Our starting design is an antibody Fv modelled against ribosomal protein S11 from Corallinophycidae. Its heavy chain (HC) lies across the target's strands and neighboring loops, while its light chain (LC) reaches toward an adjacent helix.

Here is the target: MKLLNKNLLILFIFFKNNNIICTLTNIKGDPLNWATVGTKKMRGTKKITTSSIVHTIKLLYTYSTKLNSTNVHLKIKGTNKSKFFFIKSLKTIGFTILSIQENLIIPHNGCKKLRTRRI

And here is the starting design: VH: EVQLVQSGAEVKKPGESLKISCKGSGYDLTVPAVGWVRQMPGKGLEWMGIIMAIQGYLRYSPSFQGQVTISADKSITTAYLQWSSLKASDTAMYYCARNDQGHFAILEHWGQGTLVTVSS VL: DIVMTQTPLSSPVTLGQPASISCRSSQSVLLGDSFSMLYWLQQRPGQPPRLLIYETKKLQSGVPDRFSGSGAGTDFTLKISRVEAEDVGVYYCMQRVRMRLTFGGGTKVEIK

Predicted complex (target, then binder):
């Protein structure tokens, strides 16, 4: 590993309505580890909270420090109410965010349901 | 408590198809990486591949690429291992294994195994 | 792929005595500067494998502390300080660098 170009990680973040799915990858995109915020156990009651967000980020941070890198490129898909807090918490916990790439969210023609009414 | 329950033993003839399953019990439905391991009779362990269904990630060991299909159902409660045309050399014990979330251990939980016997 | 070589292939041990199993990798199993992706599994007769040790030396929950792991780089060791009857089985080392898992050939521990 070359010290001149610090180990660079990608954090994929998929924001869903009741979940945040995080996948930590190397620069090539191969998964190294993953975590999710909103999980359902047997009765499905766990929800996105500030404490569950912080807990999830701390798990990922601990893994990243074991790799001697907390420098991440963010790749974000989707959105929910927690997006801003999540990104802020990444910085607060200790990640250095090198870039943010947001993949375009679902196009506004959610009227796909209207197309299917002919079926 | 996480348990992985695999489908029962199979006796098949060469050329037949087969799909075996690995289902979580007590298992977080938003879950995770499931790996498959083959153990031929009297032999060691062989890594087959991994699916991370939530992340849309699927990777085969080179030895098994094109030999089997690894998949999961849409609810992400069951992972599958499939053959389109079995060979006698596919006779083996097949294990599924997984890790929970965000931790450095892999293959923390193992299914009980599915014995597949392929003979004429 | 990274080849994992275990020695010995068989380790007959007197009950209550120590056992030591070696695992050597053909390439470094470090991820980052100091994080070894080396694991130990136990397979008792007629049972599925179970994880004993992750990240070279960390004991999985429920594993007795008579098991210990050590090593760095390409050379790793699993030790059982006092072998008990329930420790009979085959032990495998495994690596997951670059998400391409490979297993050692196994070491059979048995009571002599």
């Amino acid at each position: 590993m070359k010290l001149l170009n610090k180990n660079l990680l990608i954090l994929f973040i998929f924001f869903k309505n009741n979940n945040i799915i995080c996948t930590l990858t190397n620069i090539k995109g191969d998964p190294l580890n993953w975590a999710t915020v909103g999980t359902k156990k047997m009765r499905g009651t766990k929800k996105i909270t500030t404490s569950s967000i912080v807990h999830t980020i701390k798990l990922l941070y601990t893994y990243s420090t074991k790799l001697n890198s907390t420098n991440v490129h963010l790749k974000i898909k989707g959105t929910n109410k927690s997006k801003f807090f999540f990104i802020k918490s990444l910085k607060t916990i200790g990640f250095t965010i090198l870039s943010i790439q947001e993949n375009l969210i679902i196009p506004h023609n959610g009227c796909k349901k209207l197309r299917t009414r002919r079926i | 408590e996480v348990q992985l329950v695999q489908s029962g033993a199979e006796v098949k003839k060469p050329g037949e198809s087969l799909k075996i399953s690995c289902k979580g019990s007590g298992y977080d439905l938003t879950v995770p990486a499931v790996g498959w391991v083959r153990q031929m009779p009297g032999k060691g362990l062989e890594w087959m591949g991994i699916i991370m269904a939530i992340q849309g990630y699927l990777r085969y060991s080179p030895s098994f690429q094109g030999q089997v299909t690894i998949s999961a159902d849409k609810s992400i409660t069951t992972a599958y291992l499939q053959w389109s045309s079995l060979k006698a050399s596919d006779t083996a014990m097949y294990y599924c294994a997984r890790n929970d979330q965000g931790h450095f251990a892999i293959l923390e939980h193992w299914g009980q195994g599915t014995l597949v016997t392929v003979s004429s | 792929d990274i080849v994992m070589t275990q020695t010995p292939l068989s380790s007959p041990v007197t009950l209550g005595q120590p056992a030591s199993i070696s695992c050597r990798s053909s390439q470094s199993v470090l991820l980052g500067d100091s994080f070894s992706m080396l694991y130990w599994l136990q397979q008792r007769p007629g049972q599925p494998p179970r994880l004993l040790i992750y990240e070279t030396k960390k004991l999985q929950s429920g594993v007795p502390d008579r098991f210990s792991g050590s090593g760095a780089g390409t050379d790793f060791t699993l030790k059982i300080s006092r072998v008990e009857a329930e420790d009979v089985g085959v032990y495998y080392c495994m690596q997951r660098v670059r998400m391409r898992l490979t297993f050692g050939g196994g070491t059979k521990v048995e009571i002599k």

All structures and binding changes here are computed predictions, and none has been checked by measurement. Binder residues carry HC or LC, and numbering runs sequentially along each chain.

At the outset, HC M52 rests against target P31 and W34, HC R59 forms a salt bridge with target D30, and HC F104 and LC F35 lean on the helix.

We begin in CDR-L1 with LC G32M, where the glycine only grazes target N7 and L67. Predicted affinity increases, and this variant becomes the running best. The methionine packs against target N7, L9 and L67, and its backbone hydrogen-bonds to N7. The pose shifts, also bringing HC F104 onto target L32. A flexible, nonpolar side chain probably covers a leucine patch that glycine leaves bare.

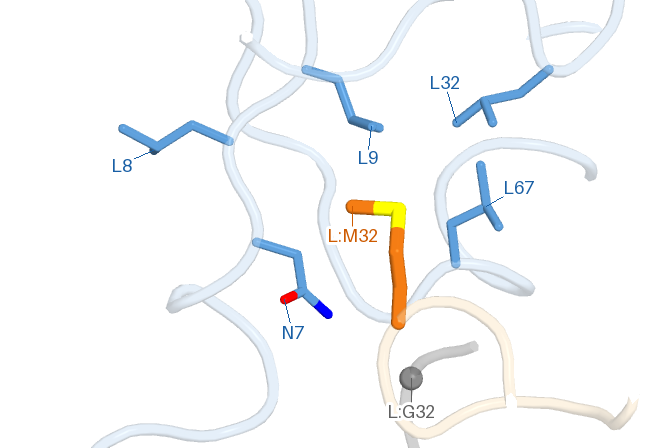
LC G32M is shown near target N7, L9 and L67, with the old residue gray, the new one orange and the target's residues blue. The close-ups each come from a single predicted structure, whose polar contacts are dashed; the text counts only contacts that most of the models share.

LC R98E reverses the charge of a CDR-L3 arginine that just brushes target D30. The calculation strongly disfavors it. The variant cannot be placed with confidence, so we have no contacts to interpret, though repulsion between glutamate and aspartate is a plausible cause.

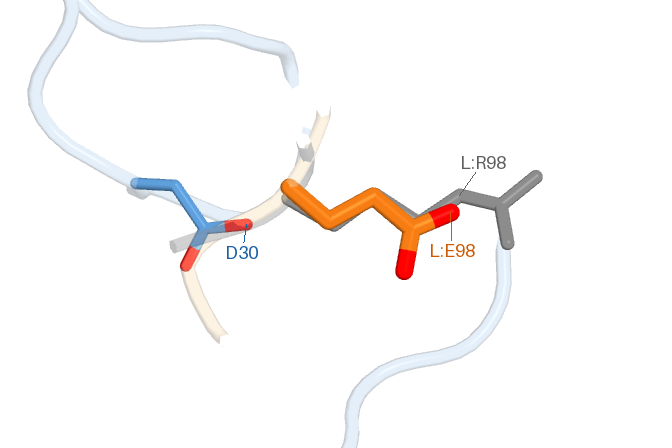
LC R98E is laid onto the earlier design's pose, beside target D30.

HC P32G/I54V changes two loops together. In the running best, the CDR-H1 proline has no stable contact, while the CDR-H2 isoleucine sits against target F14 and I21. The pair gives a better predicted binder, and both replacements are carried forward. Valine keeps the same partners, glycine lightly touches target W34, and HC G102 loses a backbone hydrogen bond to that tryptophan. These contacts do not explain the gain, and we cannot credit either replacement alone.

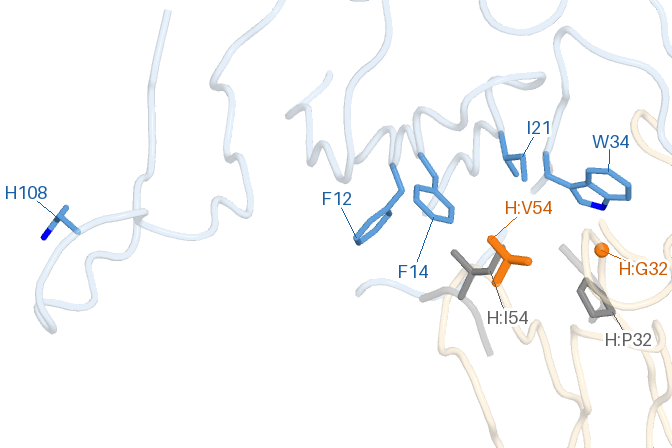
HC P32G/I54V appears with target F14, I21 and W34.

Next door, HC A33F replaces an alanine that scarcely reaches target W34. This variant is favored by the calculation and takes over as the running best. The phenylalanine meets both target P31 and W34, suggesting that its broad ring covers nonpolar surface beyond the reach of a methyl group.

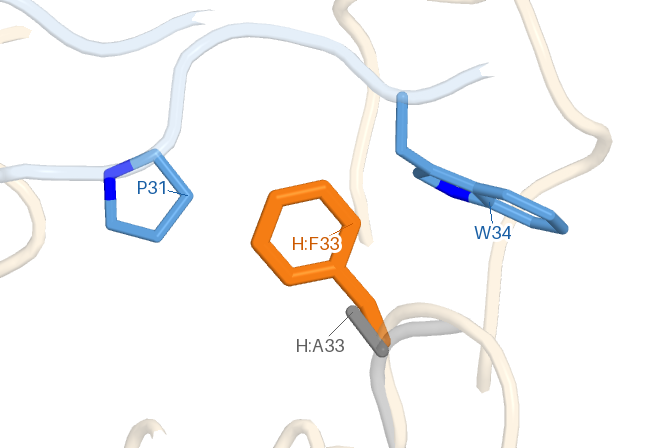
HC A33F is drawn alongside target P31 and W34.

Back in CDR-L1, LC S34V removes a serine that hydrogen-bonds to the backbone of target K66. Predicted affinity decreases sharply. Valine lies against target L67 and N68 without making that bond, and the salt bridge from HC R59 to target D30 is among the losses elsewhere. A wholly nonpolar side chain may suit the exposed backbone at this helix end poorly.

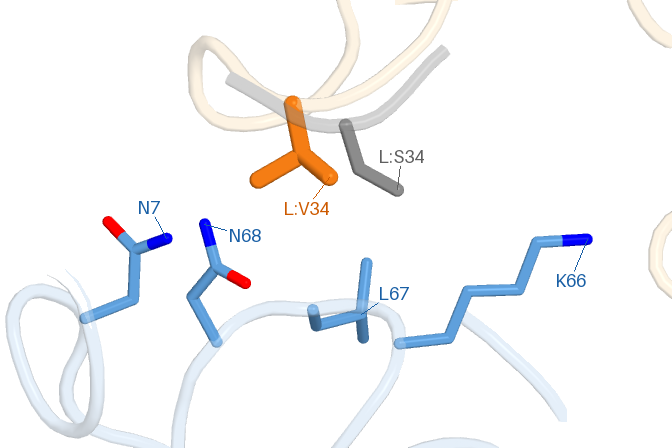
LC S34V is shown with target K66, L67 and N68.

LC R98E now returns on the updated running best, where the arginine still makes only glancing contact with target D30. The result is a much poorer predicted binder. This time there is a pose to inspect, a shifted one, in which glutamate forms a salt bridge with target K28 but sits close to target D30. Several CDR-H1 contacts disappear. The new ion pair apparently cannot offset the repulsion and rearrangement.

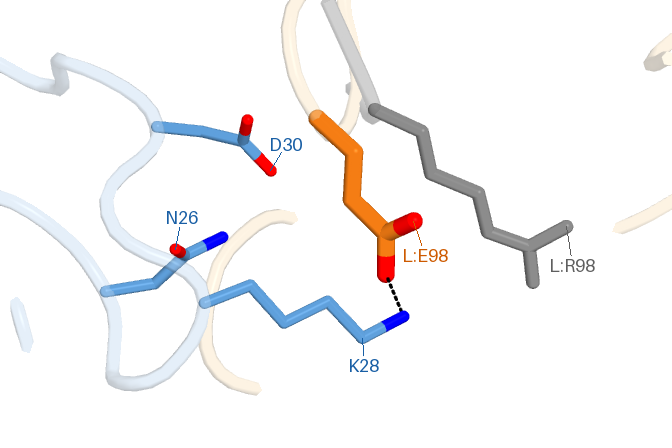
LC R98E appears among target N26, K28 and D30.

LC L31E puts a charge in place of a leucine that touches target L32 and L67. Predicted affinity is essentially unchanged, so the leucine stays. Glutamate retains the contact with target L32, while LC S34 and LC F35 take up target L67. The neighbors may be compensating for what is lost.

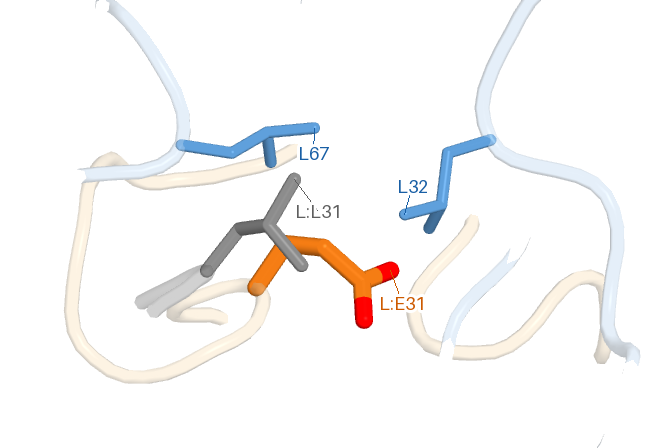
LC L31E is drawn with target L32 and L67.

With LC D33P, we replace an aspartate whose backbone hydrogen-bonds to target N68. By the model, this variant is less likely to bind. Proline makes no lasting contact, and two backbone bonds between CDR-H1 and the target also go. Its ring restricts the backbone and removes the amide hydrogen, either of which could disturb CDR-L1.

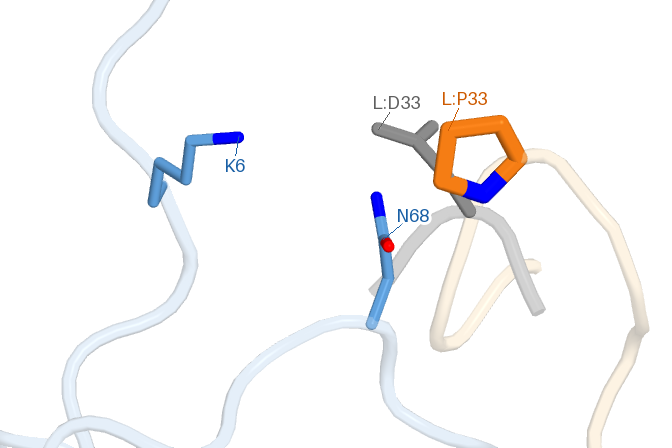
LC D33P is shown with target K6 and N68.

Turning to CDR-H3, HC F104G removes a ring that contacts target L32, N33, Y63, K66 and L67. Predicted affinity is far lower. Glycine only skims the first three, and the pose moves. The phenylalanine probably acts as an anchor, filling the space between the target's strand and helix.

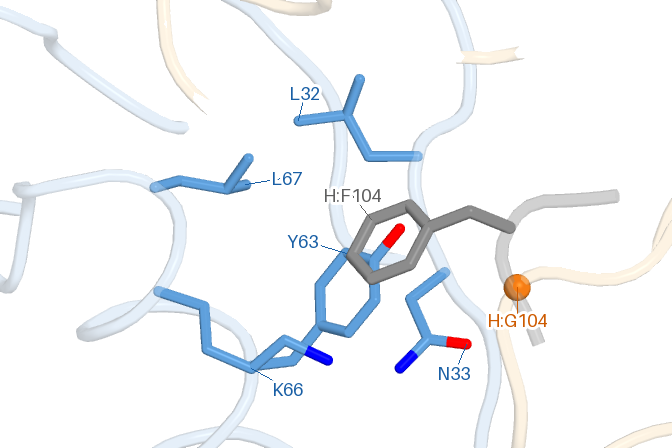
HC F104G appears with target L32, N33, Y63, K66 and L67.

HC Y27D exchanges a CDR-H1 tyrosine in marginal contact with target K40, K41 and M42. The calculation has no real preference, and the running best stands. Aspartate finds no steady partner despite the nearby lysines. Two neighboring backbone bonds are lost while CDR-H2 gains contacts, and these changes may roughly cancel.

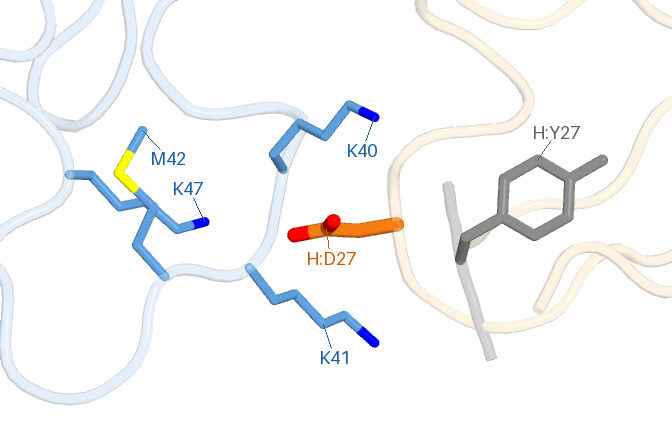
HC Y27D is drawn with target K40, K41 and M42.

LC S34T revisits the serine bonded to the backbone of target K66. The model finds this variant about as likely to bind, and serine is retained. Like valine, threonine packs against target L67 and N68 without the original bond, so neither losing that bond nor adding a branch can alone explain valine's result. Keeping a hydroxyl in polar surroundings may be what matters.

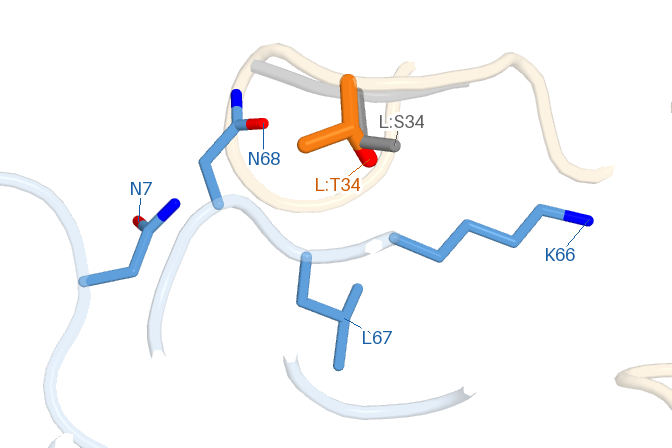
LC S34T is shown beside target K66, L67 and N68.

HC G26W adds a large ring where glycine pairs its backbone with that of target M42. Predicted affinity holds about level, and the replacement is not kept. Tryptophan preserves the bond and rests on target R43, but the HC R59 salt bridge and an HC G102 hydrogen bond drop out. Extra packing at this edge seems to bring no net benefit.

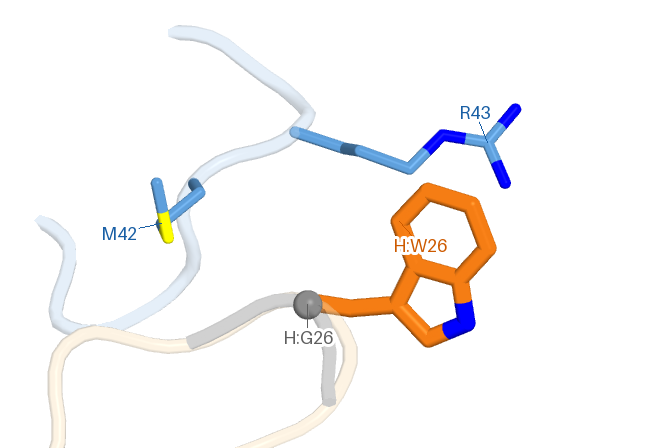
HC G26W appears next to target M42 and R43.

LC D33G takes us back to the aspartate whose backbone bonds to target N68. It is neither favored nor disfavored, leaving the running best in place. Glycine loses the bond too and hardly touches that asparagine. Proline's penalty therefore more likely comes from its effect on the loop than from the missing bond or charge.

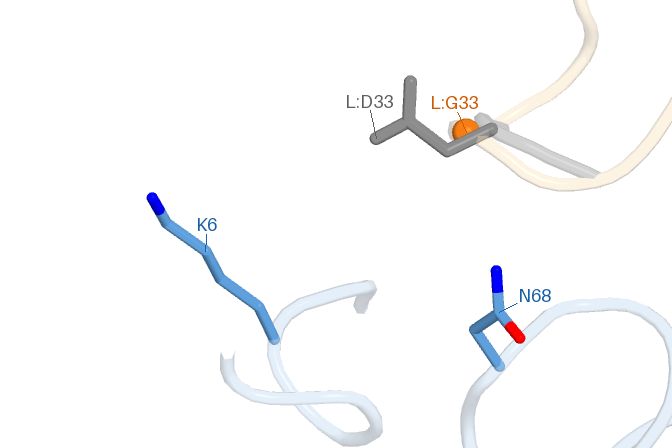
LC D33G is drawn with target K6 and N68.

HC Q101L alters a CDR-H3 glutamine that lies against target W34, A35 and K40 and hydrogen-bonds to both the backbone and side chain of target T36. This is a poorer predicted binder. Leucine makes only faint contact with target W34 and T36 in a shifted pose. Though similar in size, it lacks the amide that likely holds glutamine against the strand.

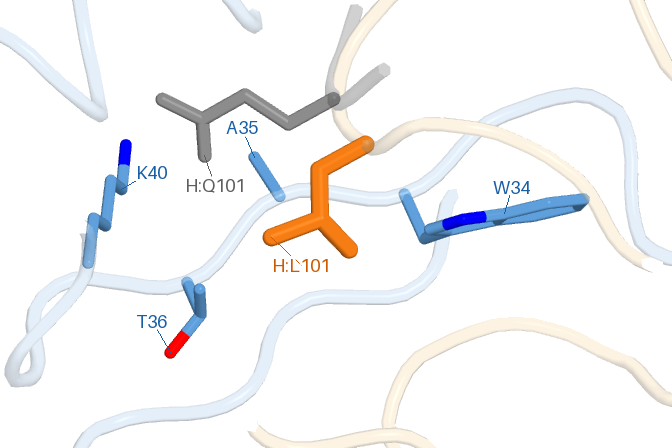
HC Q101L is shown with target W34, A35, T36 and K40.

HC H103P/LC F35V spans both chains. The histidine's backbone hydrogen-bonds to target N33, and the phenylalanine rests on target K66. Together, the replacements are strongly disfavored by the calculation. Valine still contacts target K66, whereas proline loses the bond and merely grazes target N33 and Y63. Proline may distort CDR-H3, and valine may cover less of the helix, but we cannot separate their effects.

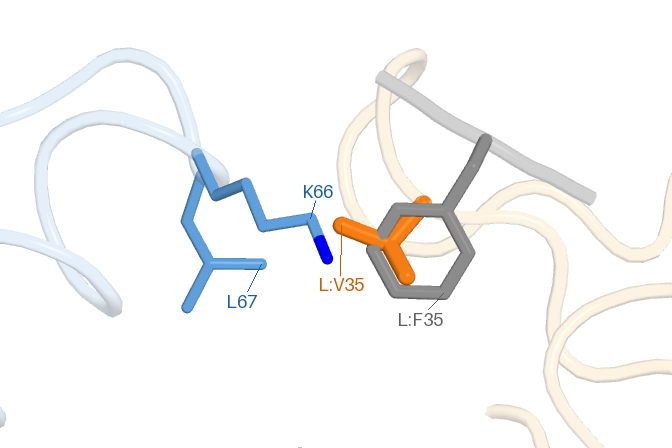
LC F35V appears with target K66 and L67.

The overall best design thus carries LC G32M and HC P32G/A33F/I54V. Its interface is modelled with confidence, and its predicted affinity is far higher than that of the starting design.

Here is its sequence: VH: EVQLVQSGAEVKKPGESLKISCKGSGYDLTVGFVGWVRQMPGKGLEWMGIIMAVQGYLRYSPSFQGQVTISADKSITTAYLQWSSLKASDTAMYYCARNDQGHFAILEHWGQGTLVTVSS VL: DIVMTQTPLSSPVTLGQPASISCRSSQSVLLMDSFSMLYWLQQRPGQPPRLLIYETKKLQSGVPDRFSGSGAGTDFTLKISRVEAEDVGVYYCMQRVRMRLTFGGGTKVEIK

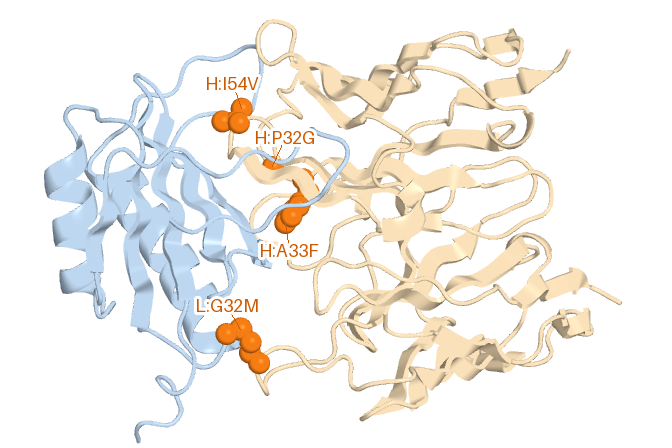
The whole final complex shows the target in pale blue and the binder in pale orange, with side chains that differ from the start as orange spheres.

So what does this target want from a binder? The predictions favor substantial nonpolar side chains at three sites: methionine at LC 32 against target L9 and L67, phenylalanine at HC 33 against target P31 and W34, and phenylalanine at HC 104 between strand and helix. They also favor HC G32 with HC V54, tested only as a pair. Around that packing, they prefer a hydrogen-bonding amide at HC 101 for target T36 and a small hydroxyl-bearing residue at LC 34.

They argue against a negative charge at LC 98 near target D30, proline at LC 33, and the combination HC H103P/LC F35V. Added bulk at HC 26 and acidic residues at HC 27 or LC 31 bring no predicted gain.